Client: The target is excisionase from Megasphaera: MANIPDIKVKIVYDSMPELITVPELAKKLKTSQGFVHKLIQLKMLPAINFGRYPRVSKFKLNEFLEYYEGKDLVALVKAAERNTDNENKD

The starting nanobody is: EVQLVESGGGVVQPGGSLRLSCAASGFTFSDSNMYWYRQAAGIERELIAAISSDGMRFYVDSVKGRFTISRDNSENTMYLQMNSLRAEDTGLYYCARGRKDFILIYDERVIESWGQGTLVTVSS

Modelled complex:
């Protein structure tokens, strides 16, 4: 018997995305707010800006955690900071 | 259909320079994050440089200061200027297009499209 994929059921239950603040992210990740700001500035963690106050959706947080599973995030942030160049374009 | 076509590879002496180009079509180039990868014989393809849609540029340690990534959105073209070339830079150089939201992931999971590659050989 061909069945409708479970994807439809999950979509109904997850239709309202949760937006997470920097203080909440720092708590969830067990790190400083400063480190979370670095993740956002380096475009390692996508965010939506409400003026000067970024928010991260639960969906993007989950993708971030999947991408960085098993990696040394502190080392990657330091490498990104040392190796980023913004001089030539907006 | 998405196409990425690399050119500019060739044979060069150590200390020499090459400029690679990647002509893009089939997607909105100006909105895309773009990457250069390279693959030496017998090893995994590695990220060497990235450029975001807004022009932020990233390099791995082994090429920083020697290579410059750039883009020309009016020509739908990305470039890699390679200076002070070394034997270890020999390999197949790939242009790649990544997803729009994540930029600094040092593996291929963010890559949505690949070019065919252009060969760079650094030898005497």
């Amino acid at each position: 018997m061909a069945n409708i994929p479970d994807i439809k059921v999950k979509i109904v239950y997850d239709s309202m995305p949760e937006l997470i603040t920097v203080p909440e992210l720092a708590k969830k990740l067990k790190t400083s707010q400063g480190f979370v700001h670095k993740l956002i500035q380096l475009k390692m963690l996508p965010a939506i800006n409400f003026g000067r106050y970024p928010r991260v959706s639960k969906f993007k947080l989950n993708e971030f955690l999947e991408y960085y599973e098993g990696k040394d995030l502190v080392a990657l942030v330091k490498a990104a900071e040392r190796n980023t160049d913004n001089e030539n374009k907006d | 259909e998405v196409q990425l076509v690399e050119s500019g590879g060739g044979v060069v002496q150590p200390g020499g320079s090459l400029r690679l180009s990647c002509a893009a079509s089939g997607f909105t180039f100006s909105d895309s994050n773009m990457y250069w990868y390279r693959q030496a014989a017998g090893i995994e393809r590695e990220l060497i440089a990235a450029i975001s849609s807004d022009g932020m540029r990233f390099y791995v340690d082994s090429v920083k200061g020697r290579f410059t990534i750039s883009r020309d959105n009016s020509e739908n073209t990305m470039y890699l200027q390679m200076n002070s070339l070394r034997a270890e830079d020999t390999g197949l150089y790939y242009c790649a297009r990544g997803r729009k939201d994540f930029i600094l992931i040092y593996d291929e999971r963010v890559i949505e499209s690949w070019g065919q590659g252009t060969l760079v050989t650094v030898s005497s």

Consultant: Every structure and binding effect discussed here is a computational prediction, not a measurement.

Client: Numbering sequentially along each chain, would the binder's Y59R variant outcompete the starting design?

Consultant: Yes, it is predicted to. In CDR2, Tyr59 hydrogen-bonds through its backbone to target Asn83. Arg59 keeps a backbone bond there and adds a salt bridge to target Asp85, the likely source of the gain. This variant becomes the incumbent.

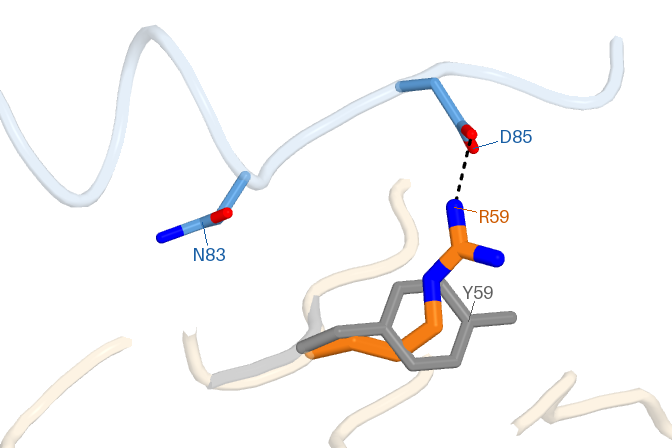
Y59R beside target Asn83 and Asp85, with the old side chain gray, the new one orange and target residues blue. These views use one predicted model apiece and draw its polar contacts as dashes; the description keeps to bonds found in a majority of the models.

Client: Might D54Y be expected to bind more poorly?

Consultant: Yes, far poorer binding is expected. Asp54 in CDR2 forms a salt bridge with target Lys43, which a bulky, neutral tyrosine cannot reproduce. The variant has no reliable bound arrangement, so its contacts are unknown.

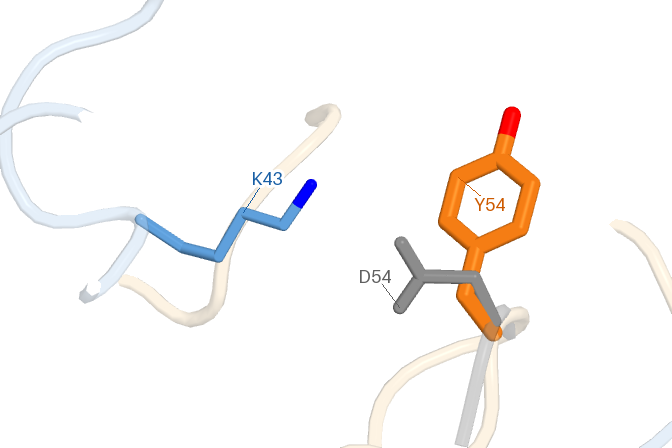
D54Y laid onto the earlier design's pose, beside target Lys43.

Client: Gain, loss or no change from D101P/I105T?

Consultant: A predicted gain, so both CDR3 changes carry forward. Pro101 gives up a salt bridge to target Lys60 but removes a negative charge near target Glu63. Thr105 still touches target Tyr67, though no longer Tyr68, and binder Asp54 loses its salt bridge. These contacts do not readily explain the gain.

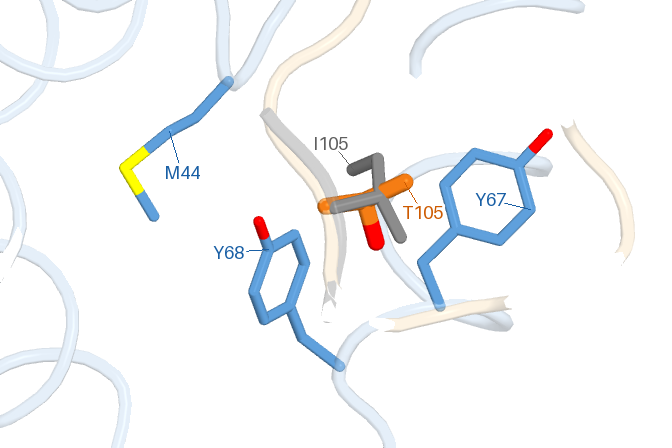
I105T beside target Met44, Tyr67 and Tyr68.

Client: Does F58Y/I103F retain less affinity than the incumbent?

Consultant: No, it is predicted to hold more, and it takes over. Tyr58 in CDR2 rests on target Asn83 and Thr84, as phenylalanine does. In CDR3, Ile103 lies against target Pro46 and Tyr67, whereas Phe103 meets target Lys43 and bonds to its backbone. Binder Ser52 and Asp54 also engage that lysine. A closer fit there may help, but neither change is tested alone.

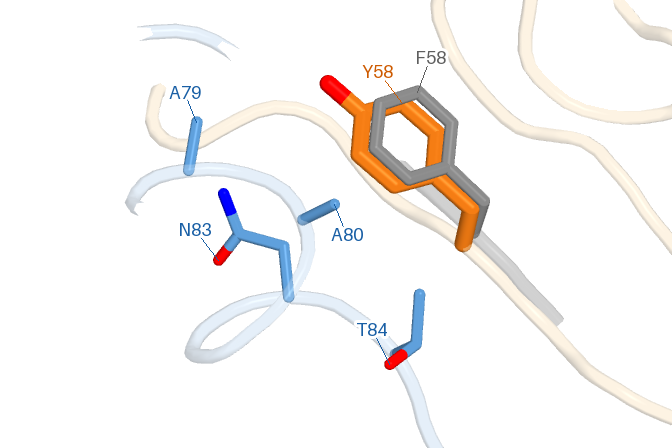
F58Y beside target Ala79, Ala80, Asn83 and Thr84.

Client: If Y58R/F102Y goes into the binder, is the complex more or less stable?

Consultant: Far less stable, by prediction, with no dependable pose. Phe102 in CDR3 sits among target Pro46, Lys60, Glu63, Phe64 and Tyr67, where an added hydroxyl may fit badly. Arg58 also replaces the ring lying on target Asn83 and Thr84. Either change could be responsible.

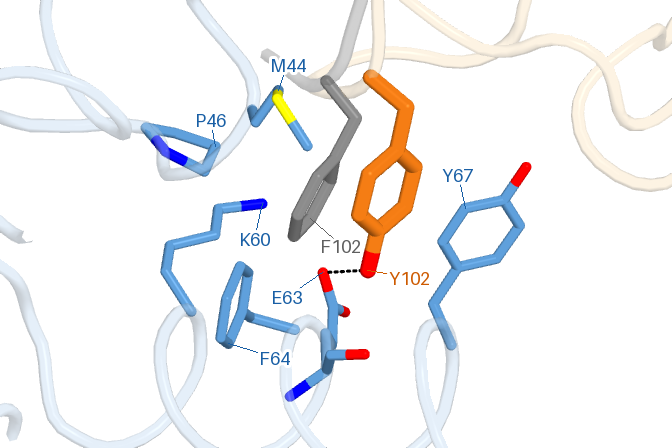
F102Y among target Met44, Pro46, Lys60, Glu63, Phe64 and Tyr67.

Client: Should F102W be considered a downgrade from the incumbent?

Consultant: Yes, a large predicted downgrade. Trp102 loses the phenylalanine's contacts, instead touching target Lys43 and bonding to the backbone of target Leu42. The salt bridge from binder Arg99 to target Glu63 also goes, suggesting that the larger ring displaces the loop.

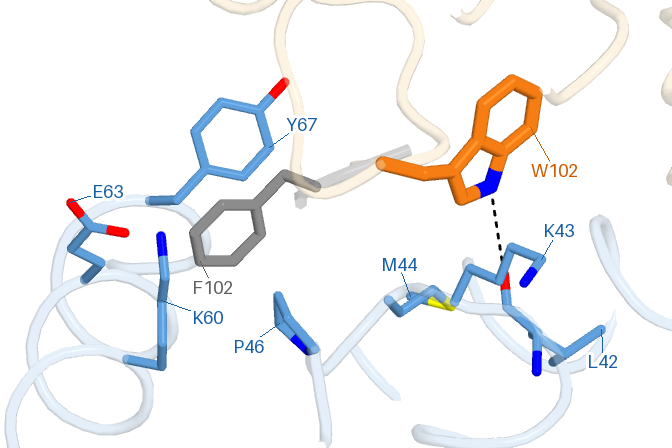
F102W with target Leu42, Lys43, Pro46, Glu63 and Tyr67.

Client: Would P101D outcompete the incumbent?

Consultant: Yes, the predictions say so, and it is kept. Pro101 simply rests against target Pro46 and Lys60. Aspartate restores the Lys60 salt bridge, which apparently outweighs repulsion from target Glu63, and binder Tyr106 gains a bond to the backbone of target Leu76. This hints that I105T drives the earlier paired gain, though the surrounding sequence differs.

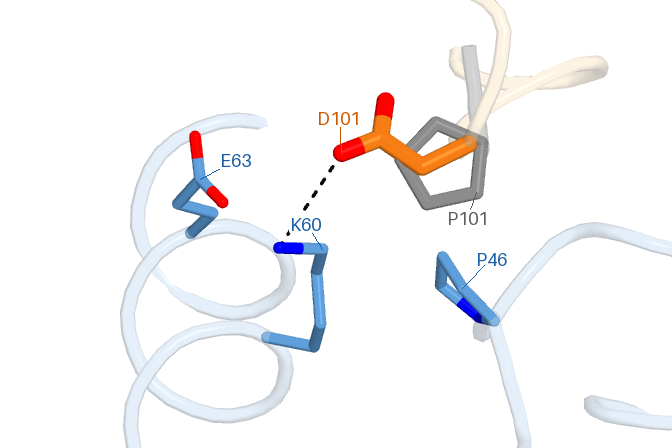
P101D beside target Pro46, Lys60 and Glu63.

Client: Might T105L/Y106G bind more poorly?

Consultant: Yes, much poorer binding is expected. Glycine removes the CDR3 ring lying against target Tyr68 and Leu76, while Leu105 trades threonine's contact with target Tyr67 for a graze of Ala80. Neighboring binder Leu104 loses its backbone bonds to the target. Lost packing and a looser loop may both contribute.

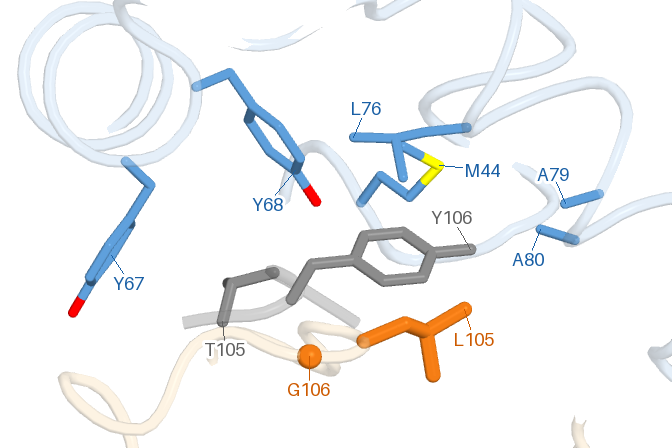
T105L/Y106G with target Tyr67, Tyr68, Leu76 and Ala80.

Client: Gain, loss or no change from G55P/R57H?

Consultant: A large predicted loss. In CDR2, Gly55 pairs backbone to backbone with target Glu87, and Arg57 does so with target Asp85 while also forming a salt bridge. Neither replacement keeps a lasting contact. Proline restricts the backbone and histidine is mostly uncharged, so either could undo this pairing.

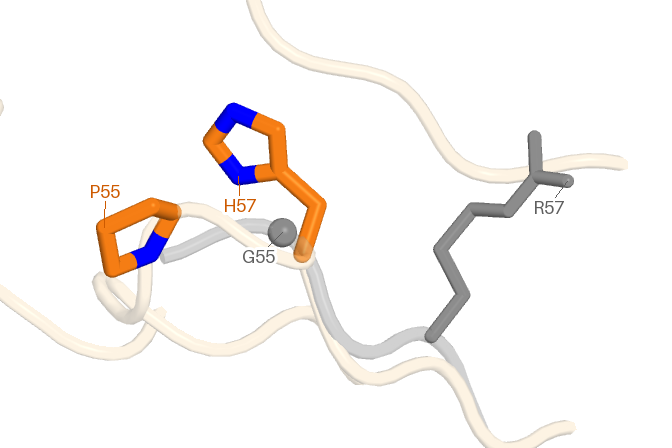
G55P/R57H, with the old binder laid onto the new pose.

Client: Does M56R/R59Y retain less affinity than the incumbent?

Consultant: Yes, far less is predicted. Met56 in CDR2 nestles against target Leu42, Lys43 and Thr84, whereas Arg56 brings a positive charge up to that lysine. Tyr59 gives up the salt bridge to target Asp85. Both changes plausibly worsen the charge match.

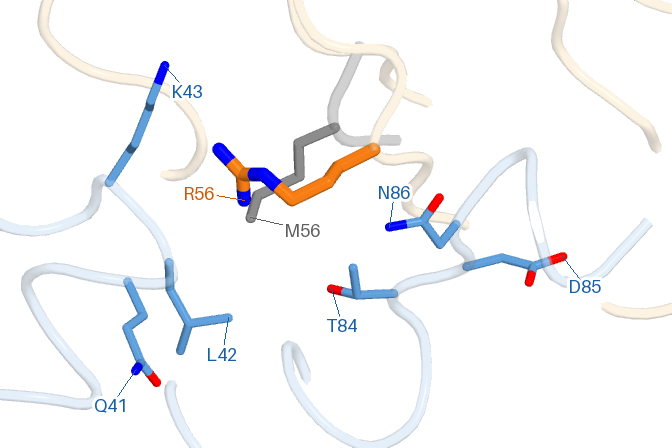
M56R beside target Leu42, Lys43 and Thr84.

Client: With M56F, is the complex more or less stable?

Consultant: More stable, as modelled, making this the incumbent. Phe56 touches the same target residues as methionine: Leu42, Lys43 and Thr84. A rigid ring may fill that patch better, though the contacts alone do not show why it wins.

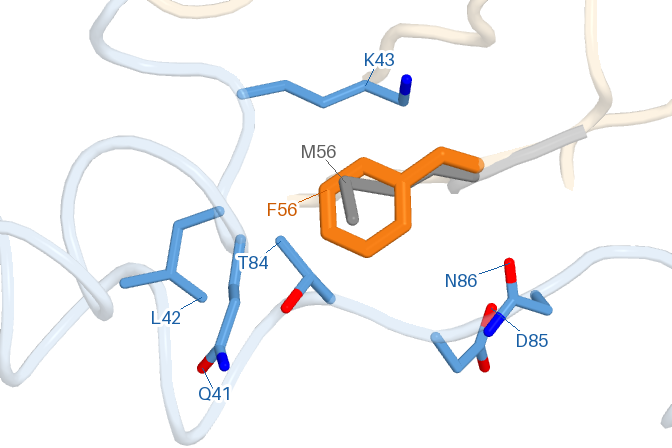
M56F beside target Leu42, Lys43 and Thr84.

Client: Should we count V110T as a downgrade?

Consultant: Yes, a severe one in the predictions, leaving no trustworthy pose. Val110 in CDR3 only brushes target Tyr67, so its contacts do not explain the size of the loss. A polar side chain here might disturb the loop's own shape.

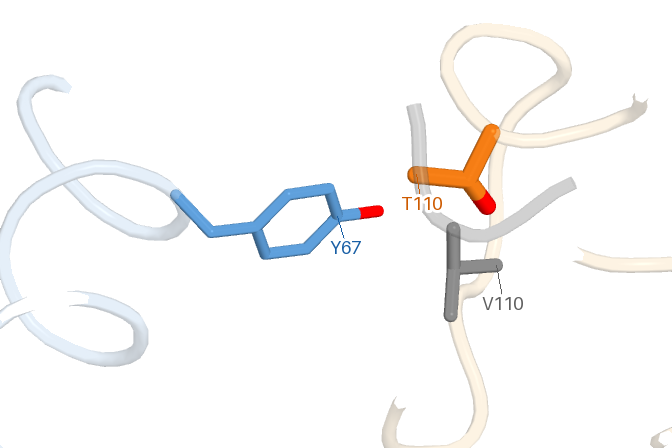
V110T beside target Tyr67.

Client: Would F102W, made in the present incumbent, outcompete it?

Consultant: No, it is predicted to lose. This time tryptophan keeps the phenylalanine's neighbors, target Pro46, Lys60, Glu63, Phe64 and Tyr67, and adds a hydrogen bond to Glu63. An extra bond need not mean a better fit, and the site appears to prefer the smaller ring.

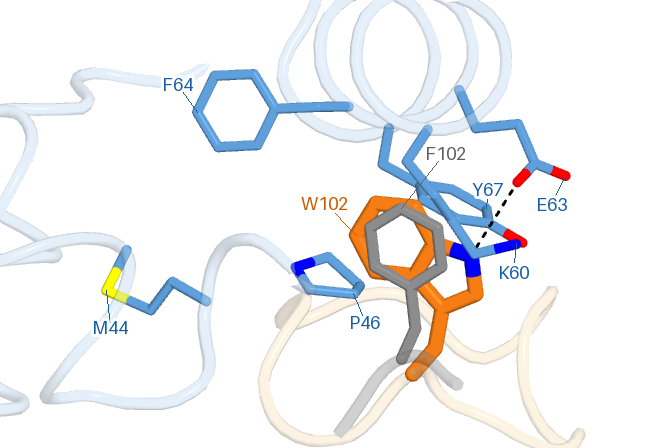
F102W among target Pro46, Lys60, Glu63, Phe64 and Tyr67.

Client: Might D54K/G55R be expected to bind more poorly?

Consultant: Yes, poorer binding is expected. Arg55 keeps the backbone bond to target Glu87 and adds a salt bridge to it. But Lys54 loses aspartate's bridge to target Lys43, and binder Ser52 loses touch with that lysine too. Those losses probably outweigh the new pairing.

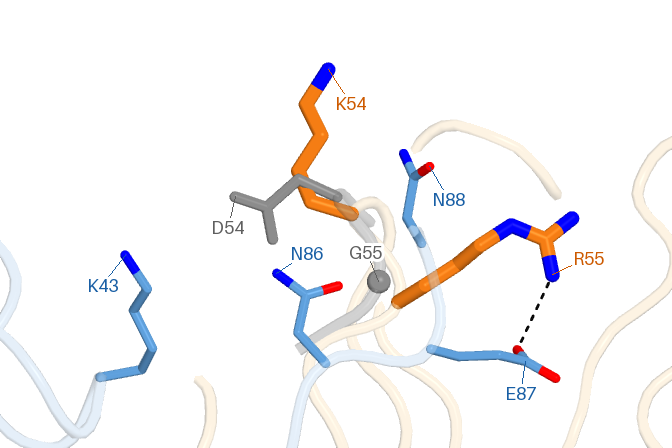
D54K/G55R with target Lys43, Asn86, Glu87 and Asn88.

Client: Gain, loss or no change from R57G?

Consultant: A computed loss. Arg57 bridges to target Asp85 and Asp90 and bonds to the Asp85 backbone, while glycine only skims target Asn83 and Thr84. Binder Gly55 loses its bond to target Glu87, and binder Arg59 its salt bridge, so Arg57 seems to organize this whole stretch.

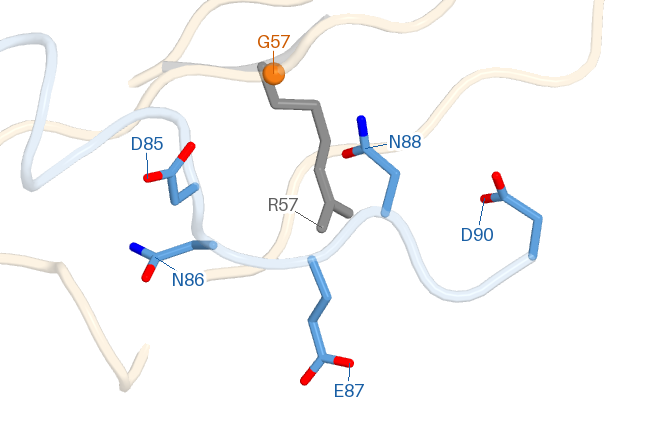
R57G beside target Asp85, Glu87 and Asp90.

Client: Does I51V/R109K retain less affinity?

Consultant: Yes, it is predicted to retain less. Binder position 51, in CDR2, scarcely reaches target Glu87 with either side chain. In CDR3, Arg109 bonds to the backbone of target Glu66, whereas the shorter lysine only grazes target Tyr67. That lost bond may matter, but an effect of Val51 cannot be excluded.

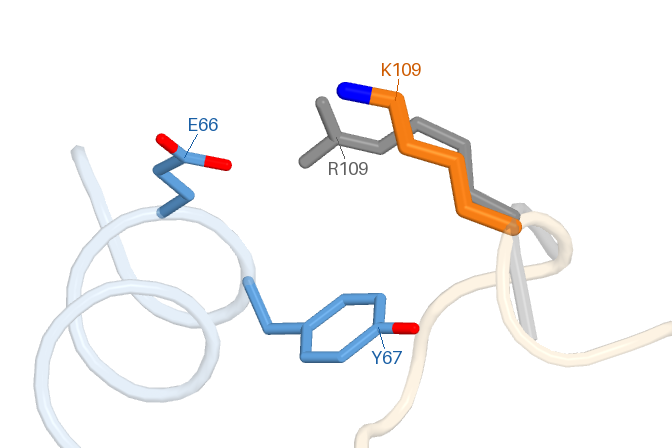
R109K beside target Glu66 and Tyr67.

Client: If D54G goes in, is the complex more or less stable?

Consultant: Far less stable in the predictions, with no convincing pose. Glycine removes the salt bridge to target Lys43. Since tiny glycine and bulky tyrosine both fare badly, the missing carboxylate is a likelier cause than size.

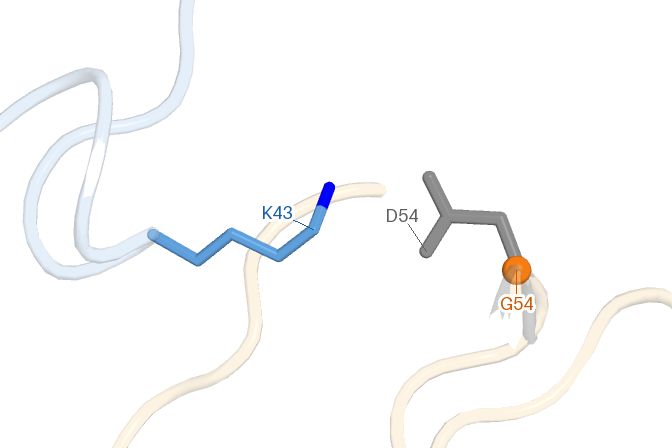
D54G laid onto the earlier design's pose, beside target Lys43.

Client: Is F56R/R57K a downgrade from the incumbent?

Consultant: Yes, a large predicted downgrade, and the variant cannot be placed reliably. Arg56 would put positive charge where Phe56 meets target Leu42 and Lys43. Lys57 keeps its charge but may not span target Asp85 and Asp90 as arginine does. Their effects cannot be separated.

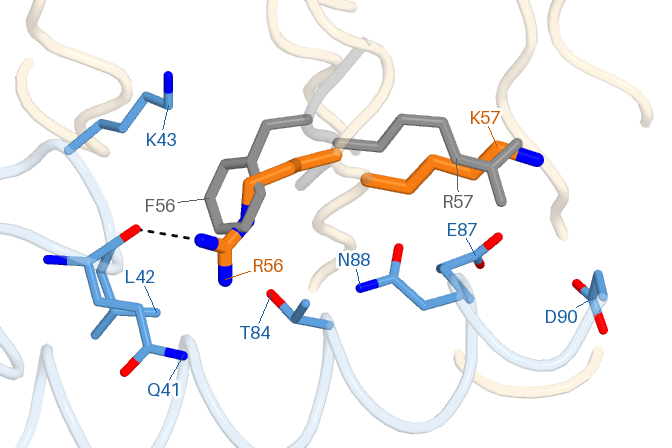
F56R/R57K with target Leu42, Lys43, Thr84, Glu87 and Asp90.

Client: Would R57P outcompete the incumbent?

Consultant: No, it is predicted to lose heavily. Proline forfeits the salt bridges to target Asp85 and Asp90 and the backbone bond to Asp85, leaving only glancing contacts. Neighboring bonds vanish as they do with glycine. Proline's rigid ring and missing backbone NH may explain the steeper fall.

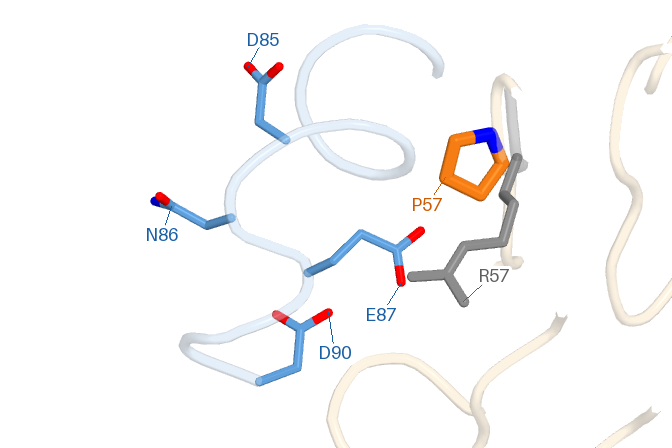
R57P beside target Asp85, Asn86, Glu87 and Asp90.

Client: Which design comes out best overall?

Consultant: The one carrying M56F/F58Y/R59 in CDR2 and Phe103 and Thr105 in CDR3, that is, M56F/F58Y/Y59R/I103F/I105T, with Asp101 restored. It is predicted to bind far better than the start, with a confidently modelled interface.

Its sequence is: EVQLVESGGGVVQPGGSLRLSCAASGFTFSDSNMYWYRQAAGIERELIAAISSDGFRYRVDSVKGRFTISRDNSENTMYLQMNSLRAEDTGLYYCARGRKDFFLTYDERVIESWGQGTLVTVSS

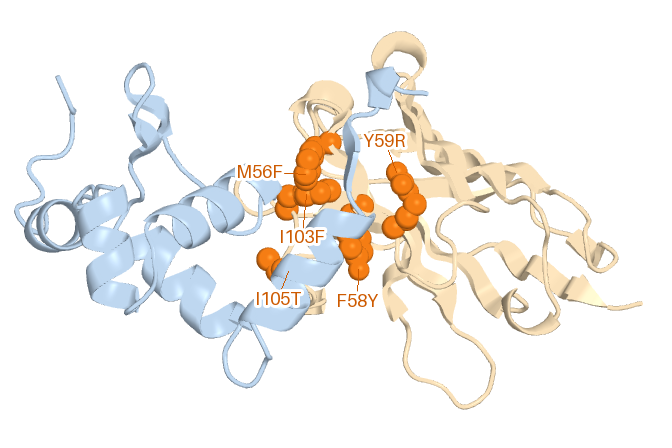
The whole final complex, with the target pale blue, the binder pale orange and side chains that differ from the start as orange spheres.

Client: What does this target want from a binder?

Consultant: The predictions favor a CDR2 that pairs its backbone with target Asn83, Asp85 and Glu87, while binder Arg57 and Arg59 meet the acidic side chains along that stretch. Around target Lys43, they favor a negative charge at binder position 54 and aromatic packing from binder Phe56. The binder's Tyr58, Phe103 and Thr105 belong to the best design, but none is tested alone.

In CDR3, they favor Asp101 opposite target Lys60, and Phe102 in the site lined by target Pro46, Phe64 and Tyr67. Binder Tyr106 against target Tyr68 and Leu76 also looks worth keeping, as does binder Val110 despite its slight contact.

On the binder, they argue against removing the charge at 54, enlarging the ring at 102, putting glycine or proline at 57, or using threonine at 110. Arginine at 56 also looks unfavorable, though that evidence comes only from paired changes.